A flat protein surface poses a chemical problem: with no deep pocket to fill, a binder must gather many modest contacts, covering greasy side chains while giving polar ones a partner. Here the surface is a set of strands and loops on a DUF4377 domain-containing protein from Shewanella, and the binder is a nanobody. All structures and outcomes are computed from modelled interfaces, and none is measured.

Target: MRLTLFSILAMFILFGCNSDSAEVDDCPIVTEPVIISAVTVKFHDANSQPLNVCDGIVTISRDGYHEVFYGSSYSNCESMYSLSGGYDFTSHNVLVEKAGYEFQEFDNIVPVETKCGYETFELNVFLEEY

Starting nanobody: QVQLVESGGRLVQTGGSLRLSCAASGDTSGISQMGWFRQAPGKEREFVAAIFWDIGIAYYADSVAGRFTISRDNAKNTVALQMNSLKPEDTAIYYCAAVVLDSSGRATRYWGQGTQVTVSS

Co-folded model of the target and the binder:
């Protein structure tokens, strides 16, 4: 059984309760609850070079709801190149902003469905300077 | 919908200073950034300066860095552009711009009508 990084209490399956017993789970057993993000946004410039997140802003939205994530909230933002958010596993709209760059918007960002649940969608963004 | 109204554009001498203001009205709760673009006669509209609304980080085009300062007043939903050491090359129509999120988090860019700045030699 593989129980990995979910926004909901970790998946954990032990013997004898699985109605699909012919498919033995090779999913990891998670012993601690882990909140996982639906989306991770990786910042790059137009030449595919990583950009730090210090002045980066990611807005993640769905169905009448949105959350804003600020790179400036992290004391180590100069060594961070991604921001993560979203805690349900539906389709998201992602707005990416960074000082000196035109904003970019991405529709229909859906976390990856696996046999072990959902995994974070890795969104690689290539920002265009003004 | 958001409406942007610029003010303060006028004729000034080379080396002079000028302050532009822009007031946002309407559904302003989703403002993410406000800033300024300009368009000189016969040229394409170009970025001048912007400020992130919530965190107050400002950024500038290279051509104006060190001479222009953008500031915000969140309570009044206004942004201002202090322009110092003005050059004839700064002559343009200056447009206020805002990036505004709707209730579903989708971004739209809004534009003001523009204010004329003329720098005489």
């Amino acid at each position: 059984m593989r129980l990995t990084l979910f926004s909901i209490l970790a998946m954990f399956i032990l013997f004898g309760c699985n109605s699909d017993s012919a498919e033995v789970d090779d999913c990891p057993i998670v012993t601690e609850p882990v909140i996982i993000s639906a989306v991770t946004v990786k910042f790059h410039d137009a030449n595919s070079q990583p950009l730090n997140v210090c002045d980066g802003i990611v807005t993640i939205s769905r169905d009448g709801y949105h959350e804003v994530f600020y790179g400036s909230s992290y004391s180590n933002c100069e060594s961070m190149y991604s921001l993560s958010g979203g805690y349900d596993f539906t389709s998201h709209n992602v707005l990416v902003e960074k000082a000196g760059y035109e904003f970019q918007e991405f529709d229909n960002i859906v976390p990856v469905e696996t046999k072990c649940g959902y995994e974070t969608f890795e969104l690689n963004v290539f920002l265009e300077e003004y | 919908q958001v409406q942007l109204v610029e003010s303060g554009g006028r004729l000034v001498q080379t080396g002079g200073s000028l302050r532009l203001s822009c007031a946002a009205s309407g559904d302003t709760s989703g403002i993410s950034q406000m800033g300024w673009f300009r368009q000189a006669p016969g040229k394409e509209r170009e970025f001048v300066a912007a400020i992130f609304w919530d965190i107050g980080i400002a950024y500038y085009a290279d051509s104006v860095a060190g001479r222009f300062t953008i500031s915000r007043d969140n309570a009044k939903n206004t942004v201002a552009l202090q322009m110092n050491s003005l050059k004839p090359e700064d002559t343009a129509i200056y447009y206020c711009a805002a990036v505004v999120l709707d209730s579903s988090g989708r971004a739209t860019r809004y534009w003001g009508q523009g204010t004329q700045v003329t720098v005489s030699s």

Numbering runs sequentially along each chain, not by an antibody scheme. Mutations are always in the binder, and each trial is compared with the baseline, the best design so far.

Trial 1 makes Ser32→Asn in CDR1, where serine hydrogen-bonds to target Glu97. The thing to know about this mutation is that it greatly weakens the predicted interaction. No reliable pose emerges. Asparagine can also donate hydrogen bonds, so its shape may be the difficulty.

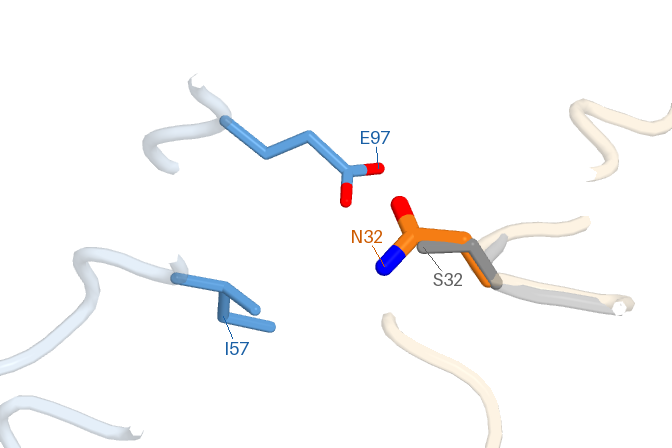
Ser32→Asn overlaid on the baseline pose near target Ile57 and Glu97, with the old side chain gray, the new orange and the target blue. These views use one predicted model apiece and draw its polar contacts as dashes; the text goes by what most predictions agree on, which may be fewer bonds.

Trial 2 pairs Ser32→Asn with Leu101→Phe in CDR3, where leucine rests against target Thr59 and Leu95. Judged against the baseline, the pair confers much diminished predicted binding. The placement is again uncertain, and since Asn32 does this alone, little is learned about phenylalanine.

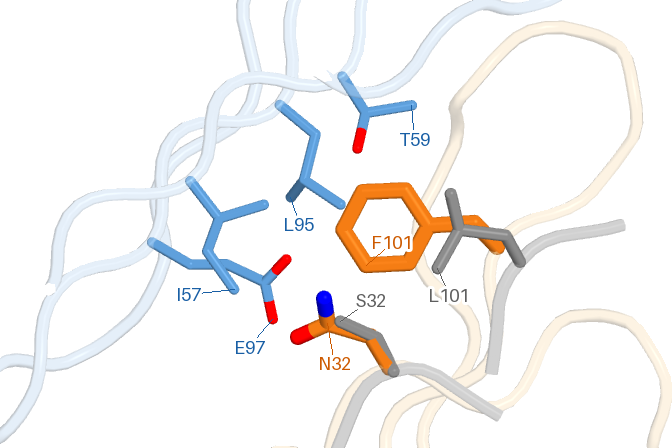
Leu101→Phe and Ser32→Asn overlaid on the baseline pose, with target Thr59, Leu95 and Glu97.

Trial 3 combines Asp54→Ile, Tyr59→Glu and Leu101→Tyr. In CDR2, Asp54 hydrogen-bonds to target Tyr70 and Tyr59 covers target Ala99, Gly100 and Tyr130; Leu101 meets target Thr59 and Leu95. Predicted binding drops steeply, leaving no dependable pose. A carboxylate plausibly suits the largely nonpolar patch under position 59 poorly, though no mutation is isolated.

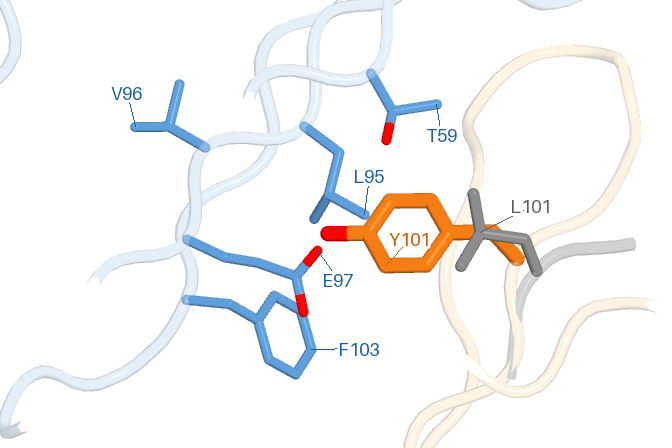
Leu101→Tyr overlaid on the baseline pose, with target Thr59, Leu95 and Phe103.

Trial 4 makes Asp54→Ala, Ile55→Leu and Ala107→Gly. Asp54 bonds to target Tyr70, Ile55 touches target Ile57 and Tyr70, and Ala107 contacts target Leu95 and Phe103 while its backbone bonds to target Glu105. Put simply, this binder is expected to stick far less tightly. Its position is unresolved; glycine may cost both a methyl contact and loop stiffness.

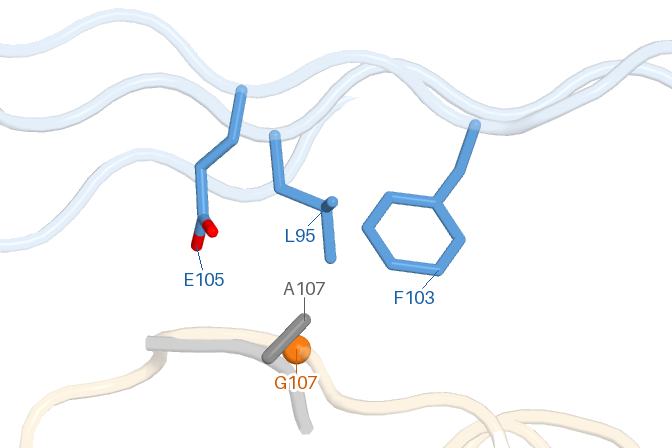
Ala107→Gly beside target Leu95, Phe103 and Glu105.

Trial 5 tries Ser32→Met, Tyr59→Leu and Ala107→Lys, replacing the hydroxyl at target Glu97, the ring over target Ala99, Gly100 and Tyr130, and the methyl at target Leu95 and Phe103. Versus the baseline, it binds much worse in the model. No trustworthy pose remains. Either long side chain could crowd the interface, or the ring could be missed.

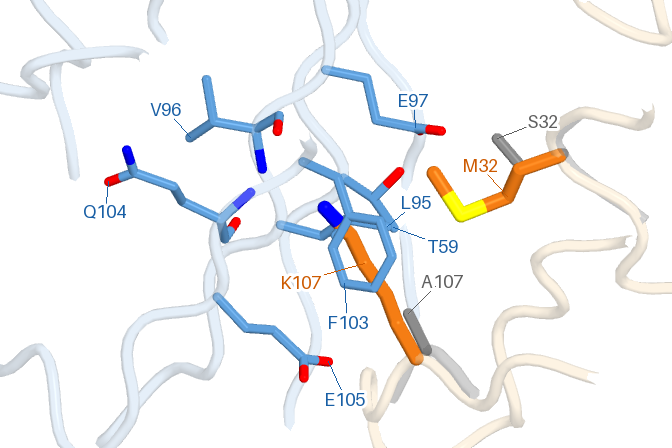
Ala107→Lys and Ser32→Met overlaid on the baseline pose, with target Leu95, Glu97 and Phe103.

Trial 6 makes Phe52→Tyr, Tyr59→Phe and Asp102→Glu. Phe52 lies against target Ile57, Glu97, Lys98 and Ala99, Tyr59 against the target's Ala99 loop and Tyr130, and Asp102 has no steady partner. This variant is probably a far weaker binder, by prediction. It does not dock convincingly, perhaps because the hydroxyl added at 52 is hard to accommodate.

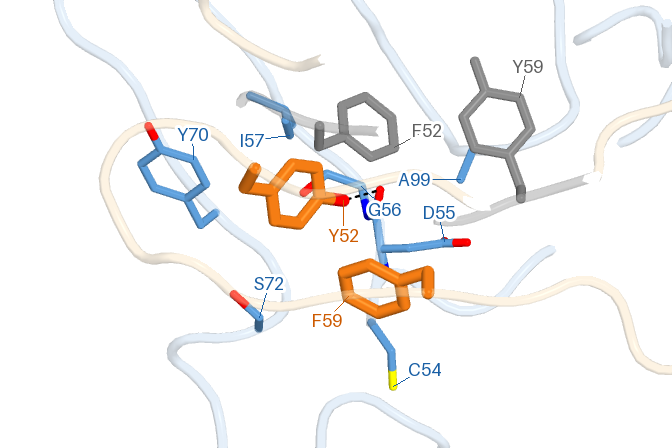
Phe52→Tyr and Tyr59→Phe near target Asp55, Ile57, Tyr70 and Ala99.

Trial 7 joins Tyr59→Phe, over the same patch, with Asp102→Met at the position lacking a partner. The pair strengthens the predicted interaction and becomes the baseline. The pose shifts: Phe59 now meets target Cys54 and Asp55, and the binder's framework Phe37 and Phe47 reach target Gly100. Met102 makes no lasting contact. Shedding a hydroxyl or a charge may help, but the credit cannot be divided.

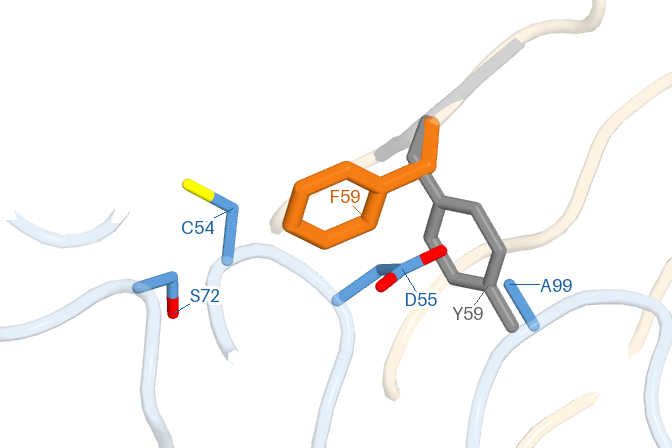
Tyr59→Phe, with the old binder overlaid on the new pose, near target Cys54 and Asp55.

Trial 8 makes Ser32→His at the hydrogen bond to target Glu97. Against the baseline, it confers diminished predicted binding. Histidine keeps the bond, but binder Val99 loses contact with Glu97, suggesting that the ring disturbs nearby packing. It does less harm than the smaller asparagine, so size is not the whole explanation.

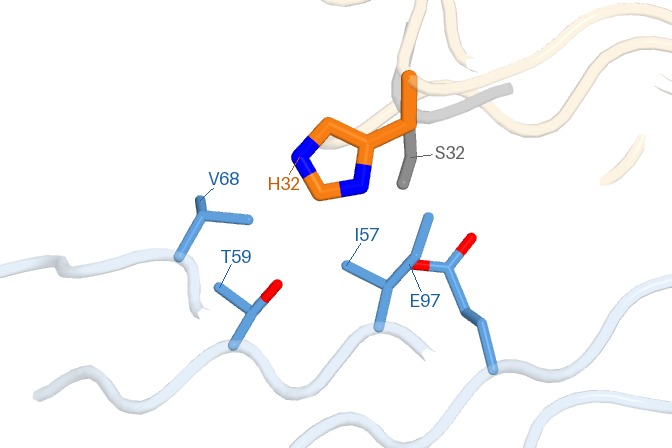
Ser32→His beside target Ile57, Thr59 and Glu97.

Trial 9 makes Arg106→Tyr and Thr108→Arg. Arg106 forms salt bridges with target Glu105 and Asp107, while Thr108 grazes target Phe103. Modelled binding drops sharply. The pose moves, Tyr106 contacts target Asn93 and Glu105 and hydrogen-bonds to target Asp107, and Arg108 finds no stable partner. A neutral hydrogen bond probably cannot replace charge pairing with two carboxylates.

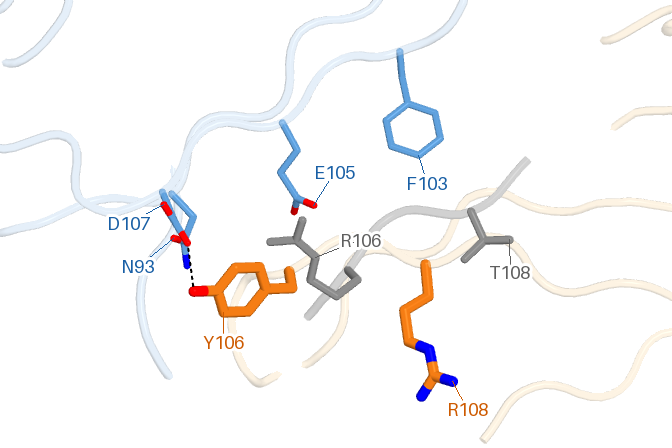
Arg106→Tyr and Thr108→Arg near target Asn93, Phe103, Glu105 and Asp107.

Trial 10 combines Phe52→Tyr, Val99→Pro and Thr108→Tyr. In this baseline Phe52 touches target Asp55, Ile57 and Tyr70, Val99 touches target Glu97 and Phe103, and Thr108 brushes that same Phe103. The binder is predicted to stick much less tightly, with no settled pose. Tyr52 is again a suspect, though proline could also distort CDR3.

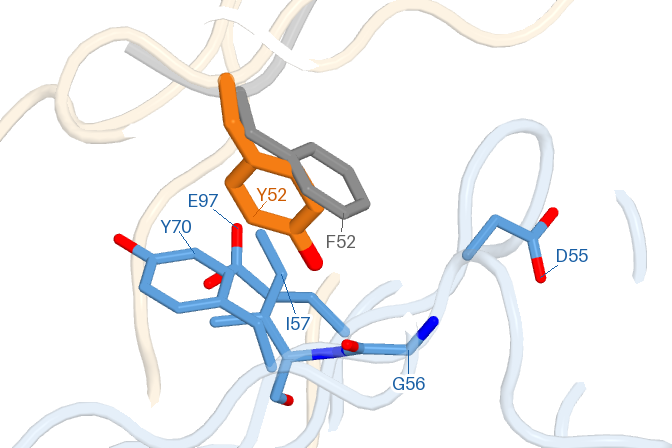
Phe52→Tyr overlaid on the baseline pose, with target Asp55, Ile57 and Tyr70.

Trial 11 makes Phe52→Leu and Arg106→Thr, replacing the ring at target Asp55, Ile57 and Tyr70 and the charge at target Glu105 and Asp107. The variant binds worse in the model. In a shifted pose, Leu52 touches target Ile57 and Ala99, and Thr106 only skims target Asn93 and Glu105. The lost salt bridges are a likely cost, possibly alongside the smaller surface of leucine.

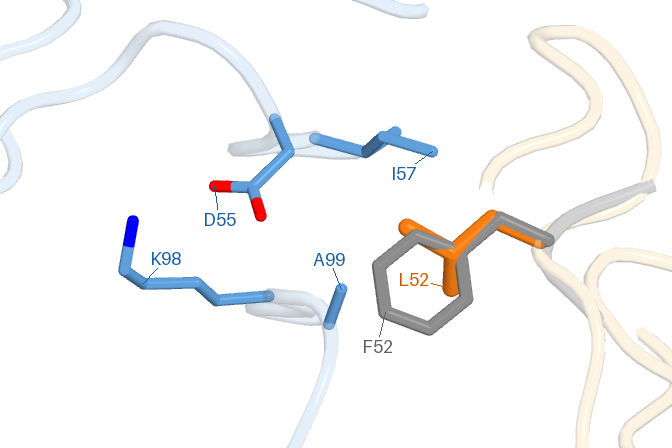
Phe52→Leu, with the old binder overlaid on the new pose, near target Ile57 and Ala99.

Trial 12 tries Asp54→Glu, Phe59→Leu and Ala107→Pro. Asp54 now only grazes target Tyr70, Phe59 contacts target Cys54 and Asp55, and Ala107 sits at target Leu95 and Phe103 with its backbone bond to target Glu105. The computed result is probably a much weaker binder. Its orientation is undetermined; proline's backbone constraint and the missing ring are both plausible causes.

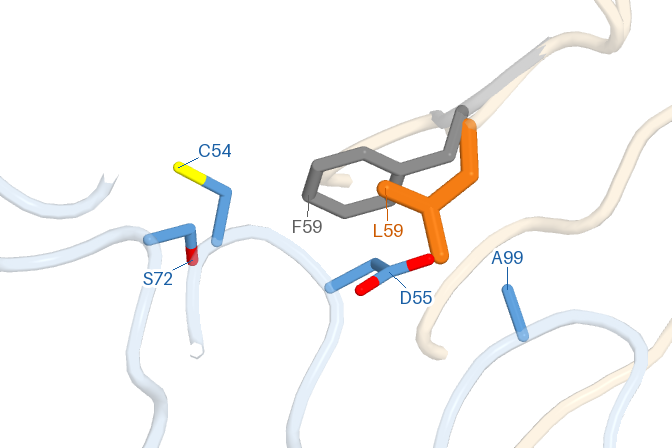
Phe59→Leu overlaid on the baseline pose, with target Cys54 and Asp55.

Trial 13 makes Phe59→Asn, Arg106→Lys and Arg109→Val. The old residues contact target Cys54 and Asp55, Glu105 and Asp107, and Glu102 and Phe103, respectively. Together the mutations greatly weaken the predicted interaction, and no credible pose is found. Keeping a positive charge at 106 is not enough here, perhaps because two large contact surfaces shrink at once.

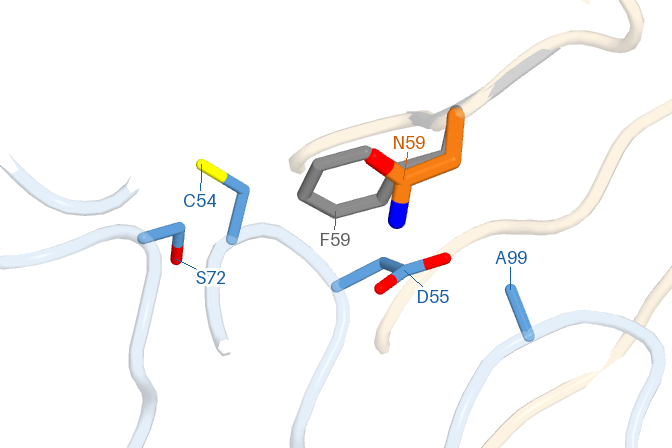
Phe59→Asn overlaid on the baseline pose, with target Cys54, Asp55 and Ala99.

Trial 14 pairs Ser32→Lys, at the bond to target Glu97, with Arg109→Tyr, where arginine lies along target Glu102 and Phe103. The pair confers greatly diminished predicted binding. Without a reliable pose the cause is unclear, but lysine may be too long to exploit the neighbouring glutamate.

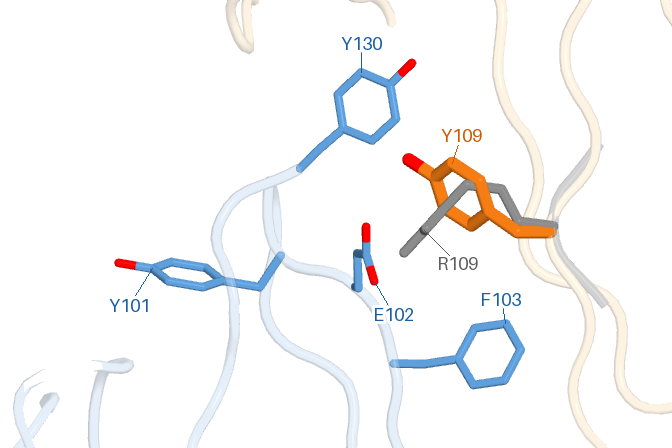
Arg109→Tyr overlaid on the baseline pose, with target Glu102, Phe103 and Tyr130.

Trial 15 makes Ser32→Ala, Asp54→Val and Phe59→Tyr. Ser32 bonds to target Glu97, Asp54 lightly touches target Tyr70, and Phe59 meets target Cys54 and Asp55. Predicted binding rises, and all three are carried forward. The pose shifts, returning Tyr59 to target Ala99, Gly100 and Tyr130, and binder Phe52 to target Glu97 and Lys98. Ala32 and Val54 make only faint contacts, so the serine's hydrogen bond is dispensable here. Removing a poorly paired charge at 54 may help, but this is not isolated.

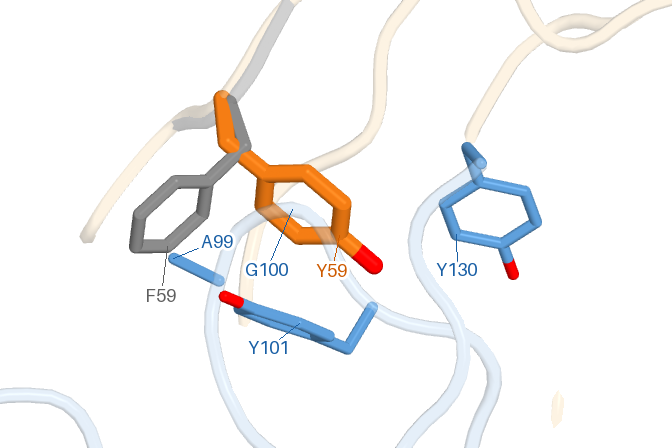
Phe59→Tyr, with the old binder overlaid on the new pose, near target Ala99, Gly100 and Tyr130.

Trial 16 combines Ile55→Val, Ile57→Glu and Gly105→Phe. Binder Ile55 touches target Ile57 and Tyr70, binder Ile57 has no steady contact, and the Gly105 backbone bonds to target Ser61. This binder is expected to stick far less tightly, and it cannot be placed with confidence. A ring may not fit where the backbone approaches so closely, though the other mutations could contribute.

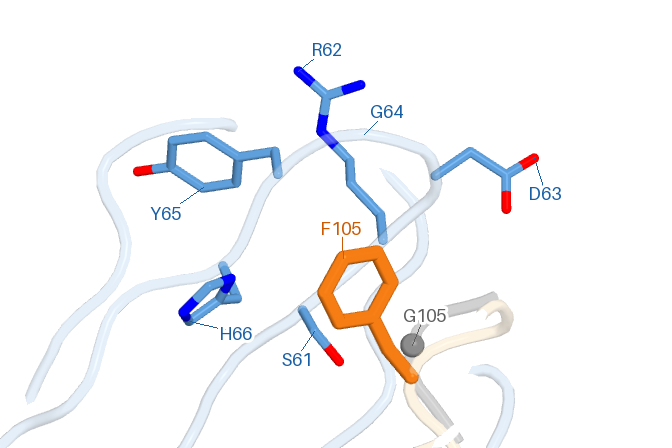
Gly105→Phe near target Ser61, Arg62, Gly64 and His66.

Trial 17 makes Ala107→Pro alone, where alanine touches target Leu95 and bonds through its backbone to target Glu105. Versus the baseline, it binds much worse in the model. No clear pose survives. Proline lacks an amide hydrogen and restricts the backbone, which likely disrupts that bond; it could also account for trial 12.

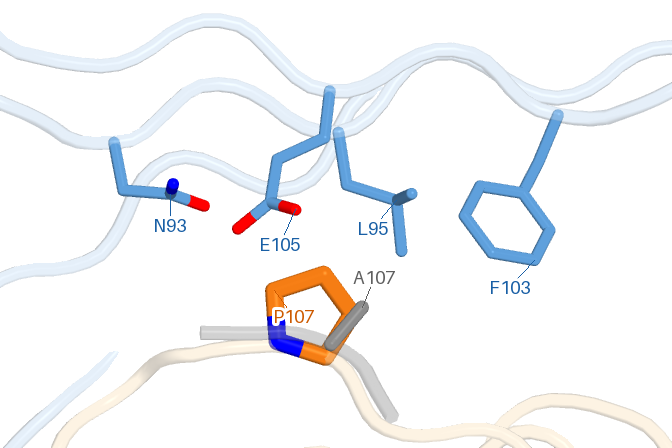
Ala107→Pro beside target Leu95, Phe103 and Glu105.

Trial 18 makes Tyr59→Phe alone, over target Ala99, Gly100 and Tyr130. By prediction, this variant is probably the stronger binder, and it is kept. The ring retains all three contacts, while binder Ile57 reaches target Asp55, Leu101 gains target Thr59, and Arg106 gains a salt bridge to target Glu105. The hydroxyl appears unnecessary, and removing it may let the interface settle more closely. The gain in trial 15 therefore probably comes from Ala32, Val54 or both.

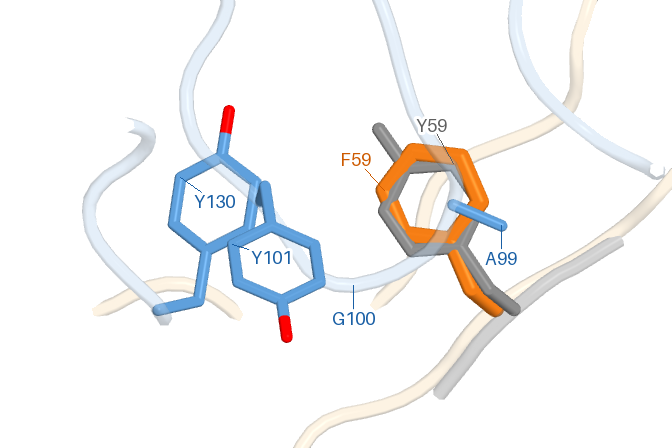
Tyr59→Phe beside target Ala99, Gly100 and Tyr130.

This is the best design overall. It carries Ser32→Ala, Asp54→Val, Tyr59→Phe and Asp102→Met, and is predicted to bind far better than the start, with a confidently modelled interface.

Final nanobody: QVQLVESGGRLVQTGGSLRLSCAASGDTSGIAQMGWFRQAPGKEREFVAAIFWVIGIAFYADSVAGRFTISRDNAKNTVALQMNSLKPEDTAIYYCAAVVLMSSGRATRYWGQGTQVTVSS

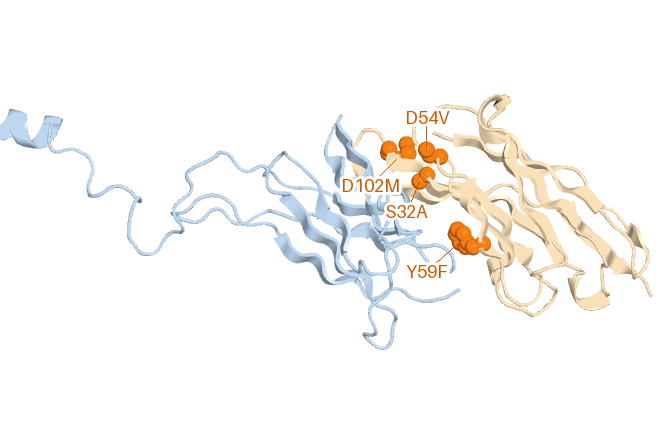
The final complex, with the target pale blue, the binder pale orange and side chains that differ from the start as orange spheres.

For this target, the predictions favor an aromatic, nonpolar face: binder Phe52 against target Ile57, Glu97, Lys98 and Ala99, Phe59 over target Ala99, Gly100 and Tyr130, framework Phe37 and Phe47 at target Tyr130, and Ile55 at target Ile57 and Tyr70. In CDR3 they favor Arg106 for target Glu105 and Asp107, small residues at 105 and 107 whose backbones bond to target Ser61 and Glu105, and Val99 and Arg109 against target Phe103. Binder Gln33 supplies a hydrogen bond to target Glu97, leaving position 32 free to be alanine, and uncharged residues at 54 and 102 accompany the gains. The clearest things to avoid are asparagine or histidine at 32 and proline at 107. Tyrosine at 52, nonaromatic residues at 59 and replacements for Arg106 also look unfavorable, though they are seen only alongside other mutations.